# A nanobody against a Kitasatospora anti-sigma factor antagonist

The binder covers a patch of helices and adjoining loops on an anti-sigma factor antagonist from an unclassified Kitasatospora. All structures and outcomes here come from computation, not experiment.

Target: MSDTPGREIAAVVRETGTGPVIEVSGDLDIDQVDVLHAVFNQVLLRTPAPSVVLVDLWAVPFCDSSGLNELLRARLQAEQRGTLLALARPSRQVVRLLDVTGTDQVFEVTEGPPARSA

Starting nanobody: EVQLVESGGGLVQPGGSLRLSCAASGRLSNIVRMGWYRQAPGKGRELVAGIHVFINKTGYADSVKGRFTISRDNAKNTLYLQMNSLRPEDTAVYYCAFVGLQFDPGDPYLYDYWGQGTLVTVSS

Co-folded model of the target and the binder:
Amino acid sequence: MSDTPGREIAAVVRETGTGPVIEVSGDLDIDQVDVLHAVFNQVLLRTPAPSVVLVDLWAVPFCDSSGLNELLRARLQAEQRGTLLALARPSRQVVRLLDVTGTDQVFEVTEGPPARSA
Amino acid sequence: EVQLVESGGGLVQPGGSLRLSCAASGRLSNIVRMGWYRQAPGKGRELVAGIHVFINKTGYADSVKGRFTISRDNAKNTLYLQMNSLRPEDTAVYYCAFVGLQFDPGDPYLYDYWGQGTLVTVSS
């Protein structure tokens, strides 16, 4: 649907056998981060707290410092609840951002679940 | 456009203390790291203490651990270095540096800002 790459964000929660997966699409920037923040609260403040939450970034072509700060805040929030928050399938731009800023070491990053189309 | 101004250097006896300040002016956004570096005569520049802003972690050179403390005041855009138990080998020009994150157009890269330095001399 997003024909303007990365301008419109959507964050959808899918329940899986390993826990919630937050599927994010669009740009993670200052204009869109509040949408993701709300979804993080929906998931991370559950009772009981989930053991693992996966943030799937396959459809996120761009993340700036505001988006990165939101991911970091969510990680801290998860840690305080005993939840592992992991990032799945970051794009090349997002991988580069994590590397350049030196934040790649604080995130659990994974190739993600098995291919969704399968 | 953006300037970093250090202050607080001077002459102090061994065992003394100094507090360095680094005031940032202009418009800074997307700062990834803030730090203090020093360069002693005849030596290369070395990192003394730094803050990784995104993860809010500090780090220190082994030679200053337990004696120096880095801190910041976000409201004033000011970085500090408290230097205690100073030794003659701490004599150096101390530089403040901020590292900013930039995009061109979506490709991230780092951009460095440096102050002009403040001299610290530790001598009896």
């Amino acid at each position: 649907m997003s024909d303007t790459p990365g301008r419109e964000i959507a964050a959808v929660v899918r329940e899986t056998g390993t826990g919630p997966v937050i599927e994010v699409s669009g740009d993670l920037d200052i204009d869109q981060v509040d949408v993701l923040h709300a979804v993080f609260n929906q998931v991370l403040l559950r009772t009981p707290a989930p053991s693992v939450v996966l943030v799937d970034l396959w459809a996120v072509p761009f993340c700036d410092s505001s988006g990165l700060n939101e991911l970091l805040r969510a990680r801290l929030q998860a840690e305080q609840r005993g939840t592992l928050l992991a990032l799945a399938r970051p794009s090349r731009q997002v991988v580069r951002l994590l590397d350049v800023t030196g934040t790649d070491q604080v995130f659990e990053v994974t190739e993600g679940p098995p291919a969704r189309s399968a | 456009e953006v300037q970093l101004v250090e202050s607080g250097g001077g002459l102090v006896q061994p065992g003394g203390s100094l507090r360095l300040s680094c005031a940032a002016s202009g418009r800074l956004s997307n700062i990834v790291r803030m730090g203090w570096y020093r360069q002693a005569p005849g030596k290369g520049r070395e990192l003394v203490a730094g803050i990784h802003v995104f993860i809010n972690k500090t780090g220190y050179a082994d030679s200053v651990k337990g004696r120096f403390t880095i801190s910041r005041d976000n409201a004033k855009n000011t970085l500090y270095l408290q230097m205690n138990s100073l030794r003659p080998e701490d004599t150096a020009v101390y530089y403040c540096a901020f590292v900013g994150l930039q995009f061109d157009p979506g490709d991230p890269y780092l951009y460095d800002y440096w102050g002009q330095g403040t001299l610290v001399t530790v001598s009896s």

Numbering is sequential along each chain, not by an antibody scheme. Substitutions are always in the binder, and each design is compared with its parent, the best so far.

## Design 1

Is complex formation favoured by Asn30 to Ser, His52 to Arg and Tyr109 to Leu? Asn30 (CDR1) hydrogen-bonds to target Ser65, His52 (CDR2) bonds to the target's Thr101 backbone, and Tyr109 (CDR3) grazes target Val100.

It is predicted to be strongly disfavoured. No reliable pose emerges, but arginine may be too long for the backbone bond.

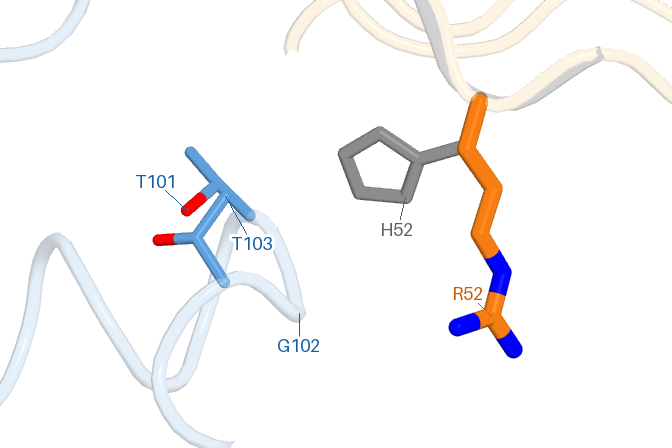
His52 to Arg, overlaid on the parent's pose, with the old side chain gray, the new one orange and target residues 101–103 blue. Only one of the repeated predictions is pictured each time, with dashes for its possible hydrogen bonds; a bond that most other predictions lack is treated as absent in the text.

## Design 2

Would Phe54 to Leu, Lys57 to Arg and Gly106 to Pro tighten or loosen the modelled grip? Phe54 lies against target Leu68, Asn69, Leu72, Thr101 and Thr103. Lys57 has no steady partner, and Gly106's backbone bonds to target Gln93.

The predicted grip tightens, making this the parent. Leu54 keeps the threonine contacts, Pro106 keeps the backbone bond, and Arg57 hydrogen-bonds to target Gln105, which binder Ile55 now touches. Binder Asp107 loses its salt bridge to target Arg96. The new bond and a stiffer CDR3 may compensate.

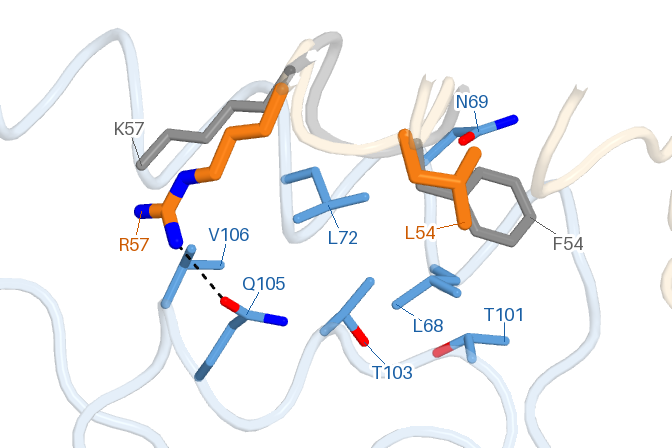
Phe54 to Leu and Lys57 to Arg, with target Leu72, Thr101, Thr103 and Gln105.

## Design 3

Can His52 to Asn and Asp112 to Tyr be regarded as beneficial? His52 bonds to the target's Thr101 backbone, while Asp112 has no lasting contact.

Yes, a benefit is predicted, and both carry forward. Asn52's compact amide preserves the bond, and Tyr112 finds no steady partner, so the contacts leave the gain unexplained.

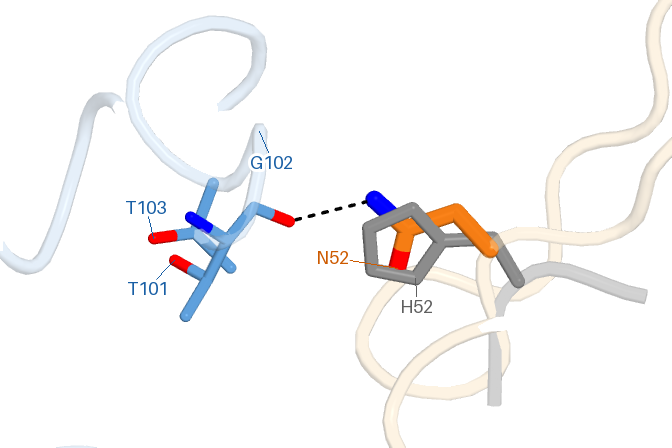
His52 to Asn, beside target Thr101, Gly102 and Thr103.

## Design 4

How would Leu54 to Phe, Arg57 to Tyr and Pro108 to Ala change the interaction? Leu54 meets target Thr101 and Thr103, Arg57 here only brushes target Gln105 and Val106, and Pro108 rests on target Arg96 and Leu97.

They are predicted to weaken it greatly, leaving no dependable pose. The starting design accommodates Phe54, so losing arginine's reach or proline's rigid ring seems the likelier cause.

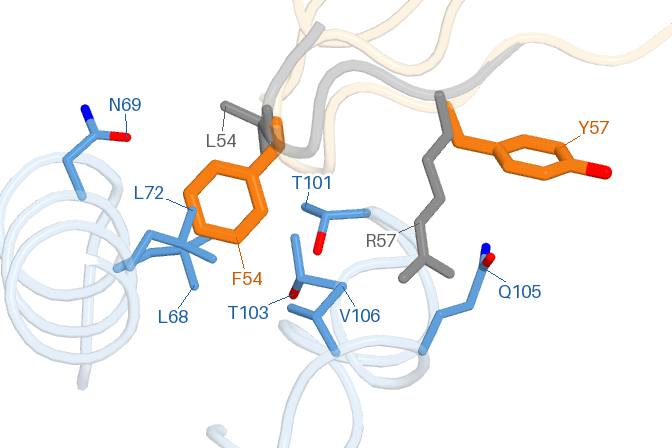
Leu54 to Phe and Arg57 to Tyr, overlaid on the parent's pose near target Leu72, Thr103 and Gln105.

## Design 5

Is the nanobody predicted to bind better or worse after Ile55 to His and Leu101 to Glu? Ile55 contacts target Thr103, Gln105 and Val106, and Leu101 contacts target Leu97 and Thr101.

Predicted binding is far worse, with no settled pose. Both put polar groups into hydrophobic contacts, and burying glutamate's charge is probably costly.

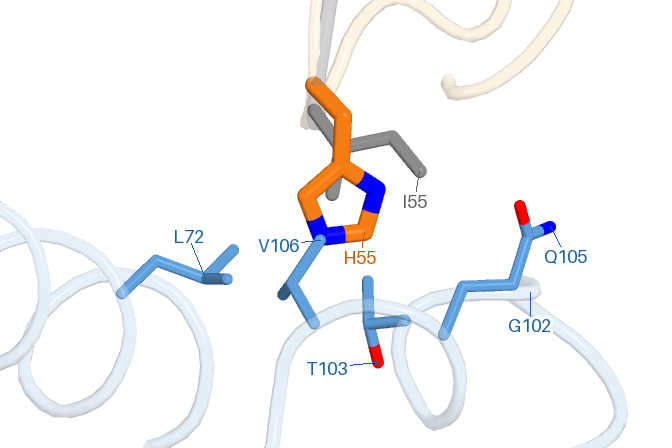
Ile55 to His, overlaid on the parent's pose near target Thr103, Gln105 and Val106.

## Design 6

Are Pro106 to Ile and Pro108 to Gly worth making? Pro106 touches target Phe62 and bonds through its backbone to target Gln93. Pro108 sits against target Arg96 and Leu97.

Probably not, as predicted binding falls steeply. The pose is uncertain, but removing both rings may leave CDR3 too flexible.

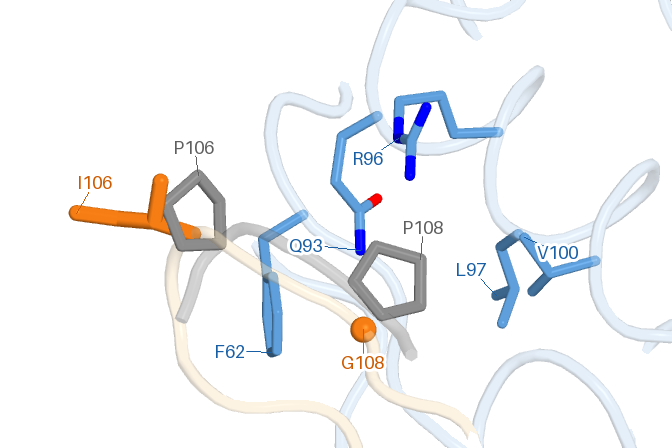
Pro106 to Ile and Pro108 to Gly, overlaid on the parent's pose near target Phe62, Gln93, Arg96 and Leu97.

## Design 7

Do Arg33 to Lys, Leu54 to Val and Leu101 to Ile favour the complex? Arg33 (CDR1) hydrogen-bonds to the target's Val100 backbone. Both leucines meet target Thr101, with Leu54 also on target Thr103 and Leu101 on target Leu97.

The complex is predicted to be heavily disfavoured. Lys33 loses the bond, Val54 retains only target Thr103, and Ile101 merely skims the surface. Side chains that branch next to the backbone may lack leucine's reach.

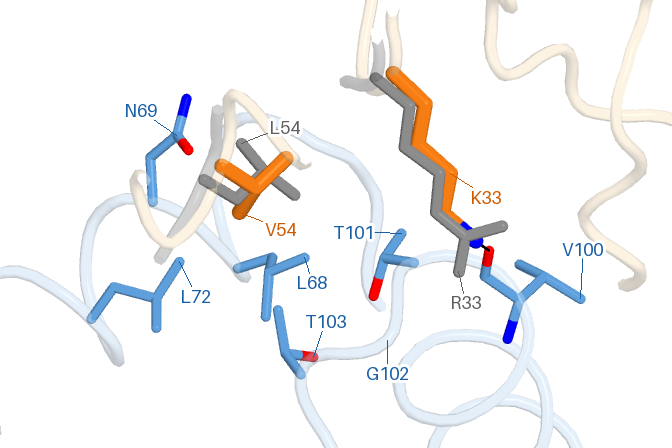
Leu54 to Val and Arg33 to Lys, with target Val100, Thr101 and Thr103.

## Design 8

Would Leu54 to Val, Phe103 to Trp and Pro108 to Ser tighten or loosen the predicted hold? Leu54 covers target Thr101 and Thr103, Phe103 lies against target Phe62, Asp64 and Leu97, and Pro108 meets target Arg96 and Leu97.

The modelled hold loosens sharply, with no trustworthy pose. Tryptophan may crowd its site, while valine and serine offer less nonpolar surface.

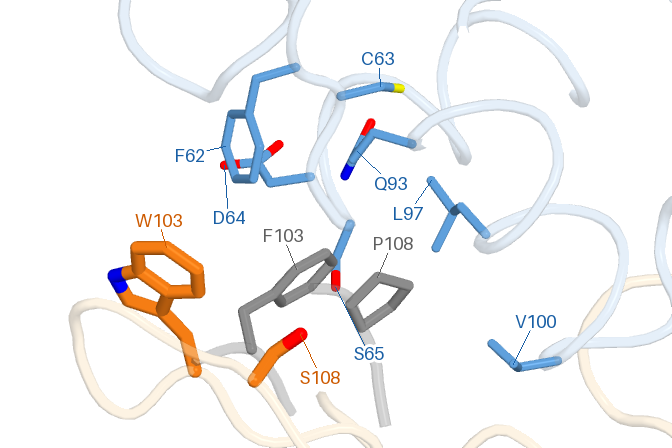
Phe103 to Trp and Pro108 to Ser, overlaid on the parent's pose near target Phe62, Asp64 and Leu97.

## Design 9

Are Leu101 to Val and Pro106 to Ser beneficial? Leu101 touches target Leu97 and Thr101, while Pro106 engages target Phe62 and Gln93.

No, they are predicted to be very detrimental. Val101 loses target Leu97, and Ser106 leaves target Phe62, its backbone bond moving to target Arg92. Binder Phe103 reaches target Ser65 and the Asp107 salt bridge returns, but these apparently cannot replace the lost hydrophobic packing.

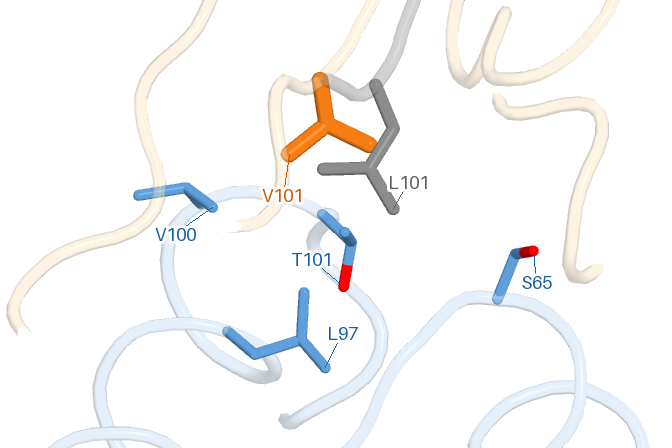
Leu101 to Val, with target Ser65, Leu97, Val100 and Thr101.

## Design 10

How would Leu54 to Ile, Phe103 to Val and Pro106 to Ser affect the interaction? Leu54 meets target Thr101 and Thr103. Phe103 and Pro106 share target Phe62, and Phe103 also touches target Asp64 and Leu97.

A much weaker interaction is expected, and no convincing pose forms. Removing both rings around target Phe62 plausibly contributes.

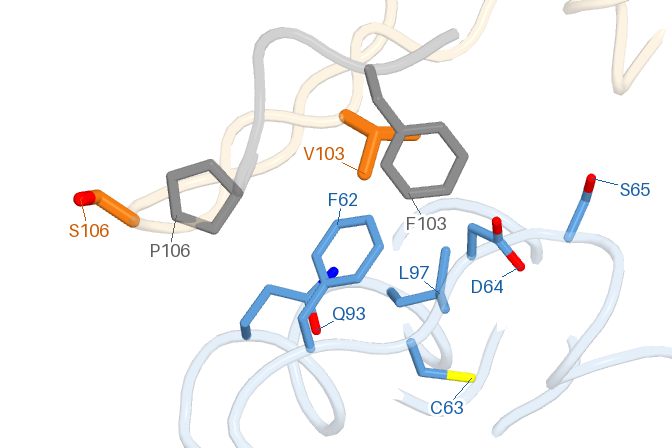
Phe103 to Val and Pro106 to Ser, with target Phe62, Asp64, Gln93 and Leu97.

## Design 11

Is binding expected to be better or worse after Gln102 to Glu, Pro105 to Tyr and Tyr111 to His? None of these CDR3 residues steadily touches the target.

Predicted binding is better, and this becomes the parent. Tyr105 settles against target Phe62, while Glu102 and His111 make no lasting contact. Aromatic packing is a plausible reason, though it is not tested alone.

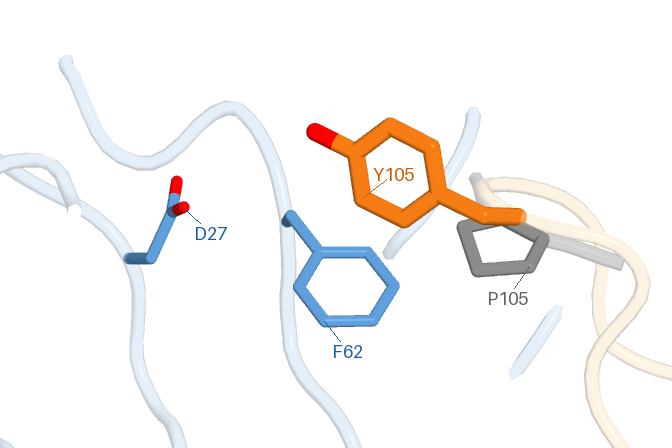
Pro105 to Tyr, with target Asp27 and Phe62.

## Design 12

Is it worth making Leu54 to Phe, Ile55 to Leu and Tyr105 to His? Leu54 touches target Thr101 and Thr103, Ile55 touches target Thr103, Gln105 and Val106, and Tyr105 touches target Phe62.

Probably not, since a large drop in binding is predicted. Phe54 spreads onto target Ser65, Leu68, Asn69 and Leu72. However, Leu55 and binder Arg57 lose target Gln105, and His105 and binder Pro106 lose target Phe62. Arg57 also nears target Arg75, suggesting a shifted pose with charge repulsion.

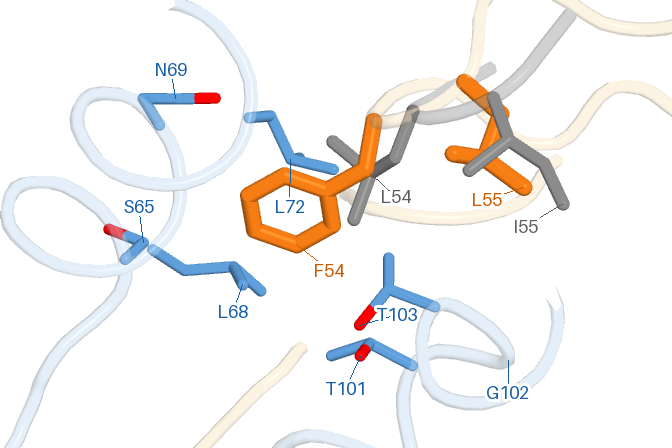
Leu54 to Phe and Ile55 to Leu, with target Leu68, Asn69, Leu72 and Thr103.

## Design 13

Is complex formation favoured by Arg33 to Glu, Leu54 to Val and Tyr105 to Ser? Arg33 bonds to the target's Val100 backbone, Leu54 meets target Thr101 and Thr103, and Tyr105 meets target Phe62.

The prediction is strongly unfavourable. Glu33 cannot donate a hydrogen bond to a backbone carbonyl and only grazes target Val100. Val54 loses target Thr101 and Ser105 loses target Phe62, probably because both are too short.

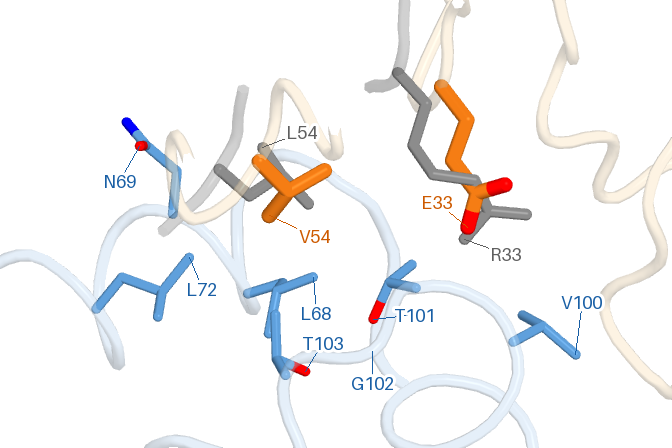
Leu54 to Val and Arg33 to Glu, with target Val100, Thr101 and Thr103.

## Design 14

Would Leu54 to Asn, Arg57 to Ile and Tyr109 to Phe tighten or loosen the predicted grip? Leu54 rests on target Thr101 and Thr103, Arg57 bonds to target Gln105, and Tyr109 brushes target Val100.

The computed grip is far looser, with no credible pose. The likely trouble is a polar amide at a packing site and a nonpolar chain in place of a hydrogen-bond donor.

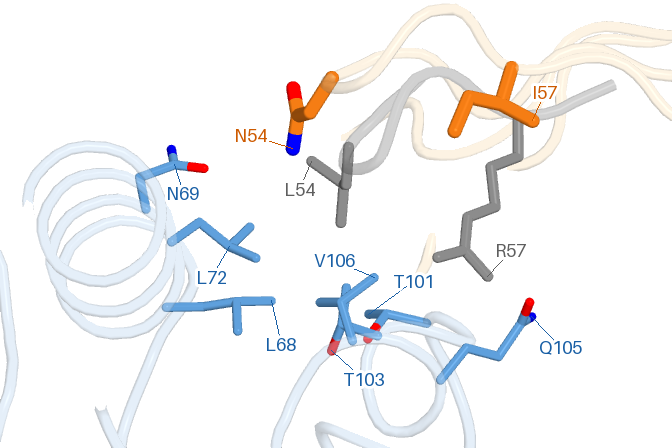
Leu54 to Asn and Arg57 to Ile, overlaid on the parent's pose near target Thr101, Thr103 and Gln105.

## Design 15

Do Asn52 to Asp and Leu110 to Arg benefit engagement? Asn52 bonds to the target's Thr101 backbone, and Leu110 lies against target Val100.

No, they are predicted to be detrimental. Arg110 keeps that packing, bonds to the backbone of target Asp99 and Val100, and forms a salt bridge with Asp99. But Asp52 switches to target Gln105, and binder Arg33 loses its backbone bond. Those lost anchors may outweigh the new contacts.

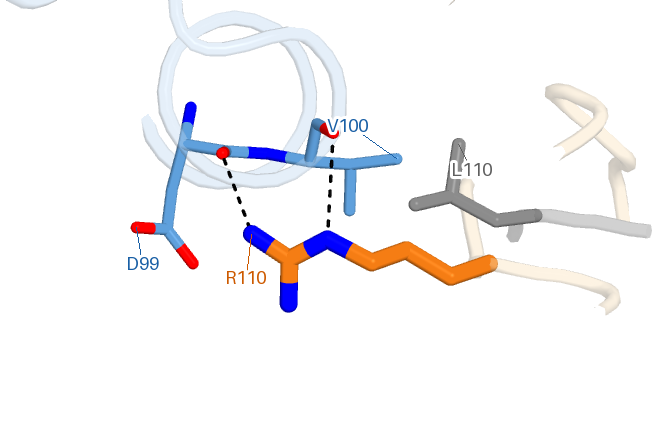
Leu110 to Arg, with target Asp99 and Val100.

## What this target wants

Design 11 is the best overall, with a confidently modelled interface and far better predicted binding than the start. It combines the substitutions of designs 2, 3 and 11.

Final nanobody: EVQLVESGGGLVQPGGSLRLSCAASGRLSNIVRMGWYRQAPGKGRELVAGINVLINRTGYADSVKGRFTISRDNAKNTLYLQMNSLRPEDTAVYYCAFVGLEFDYPDPYLHYYWGQGTLVTVSS

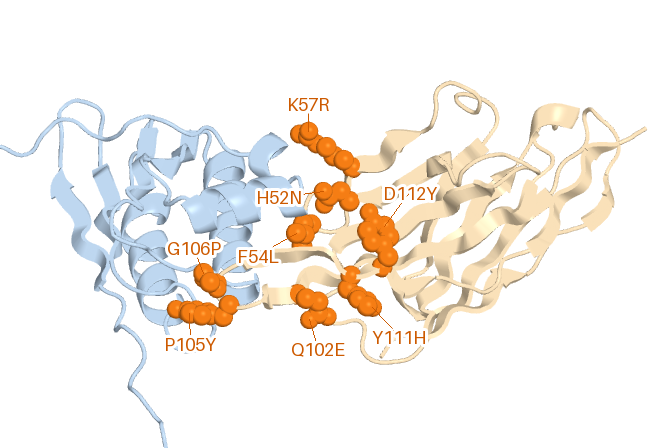
The final complex, with the target pale blue, the binder pale orange and the changed side chains as orange spheres.

Because substitutions always come in groups, single-position preferences are inferences. The predictions favour hydrophobic packing in CDR3: Phe103, Tyr105 and Pro106 around target Phe62, Leu101 and Pro108 on target Leu97, and Leu110 on target Val100. In CDR2 they favour Leu54 and Ile55 over target Thr103. They also favour hydrogen-bond donors, with Arg33 and Asn52 reaching the backbone of target Val100 and Thr101, and Arg57 reaching target Gln105.

The predictions weigh against shortening the leucines at binder positions 54 and 101, making them polar, replacing the prolines at 106 and 108, or putting acids at 33 and 52. Extra contacts do not appear to help when they displace established ones.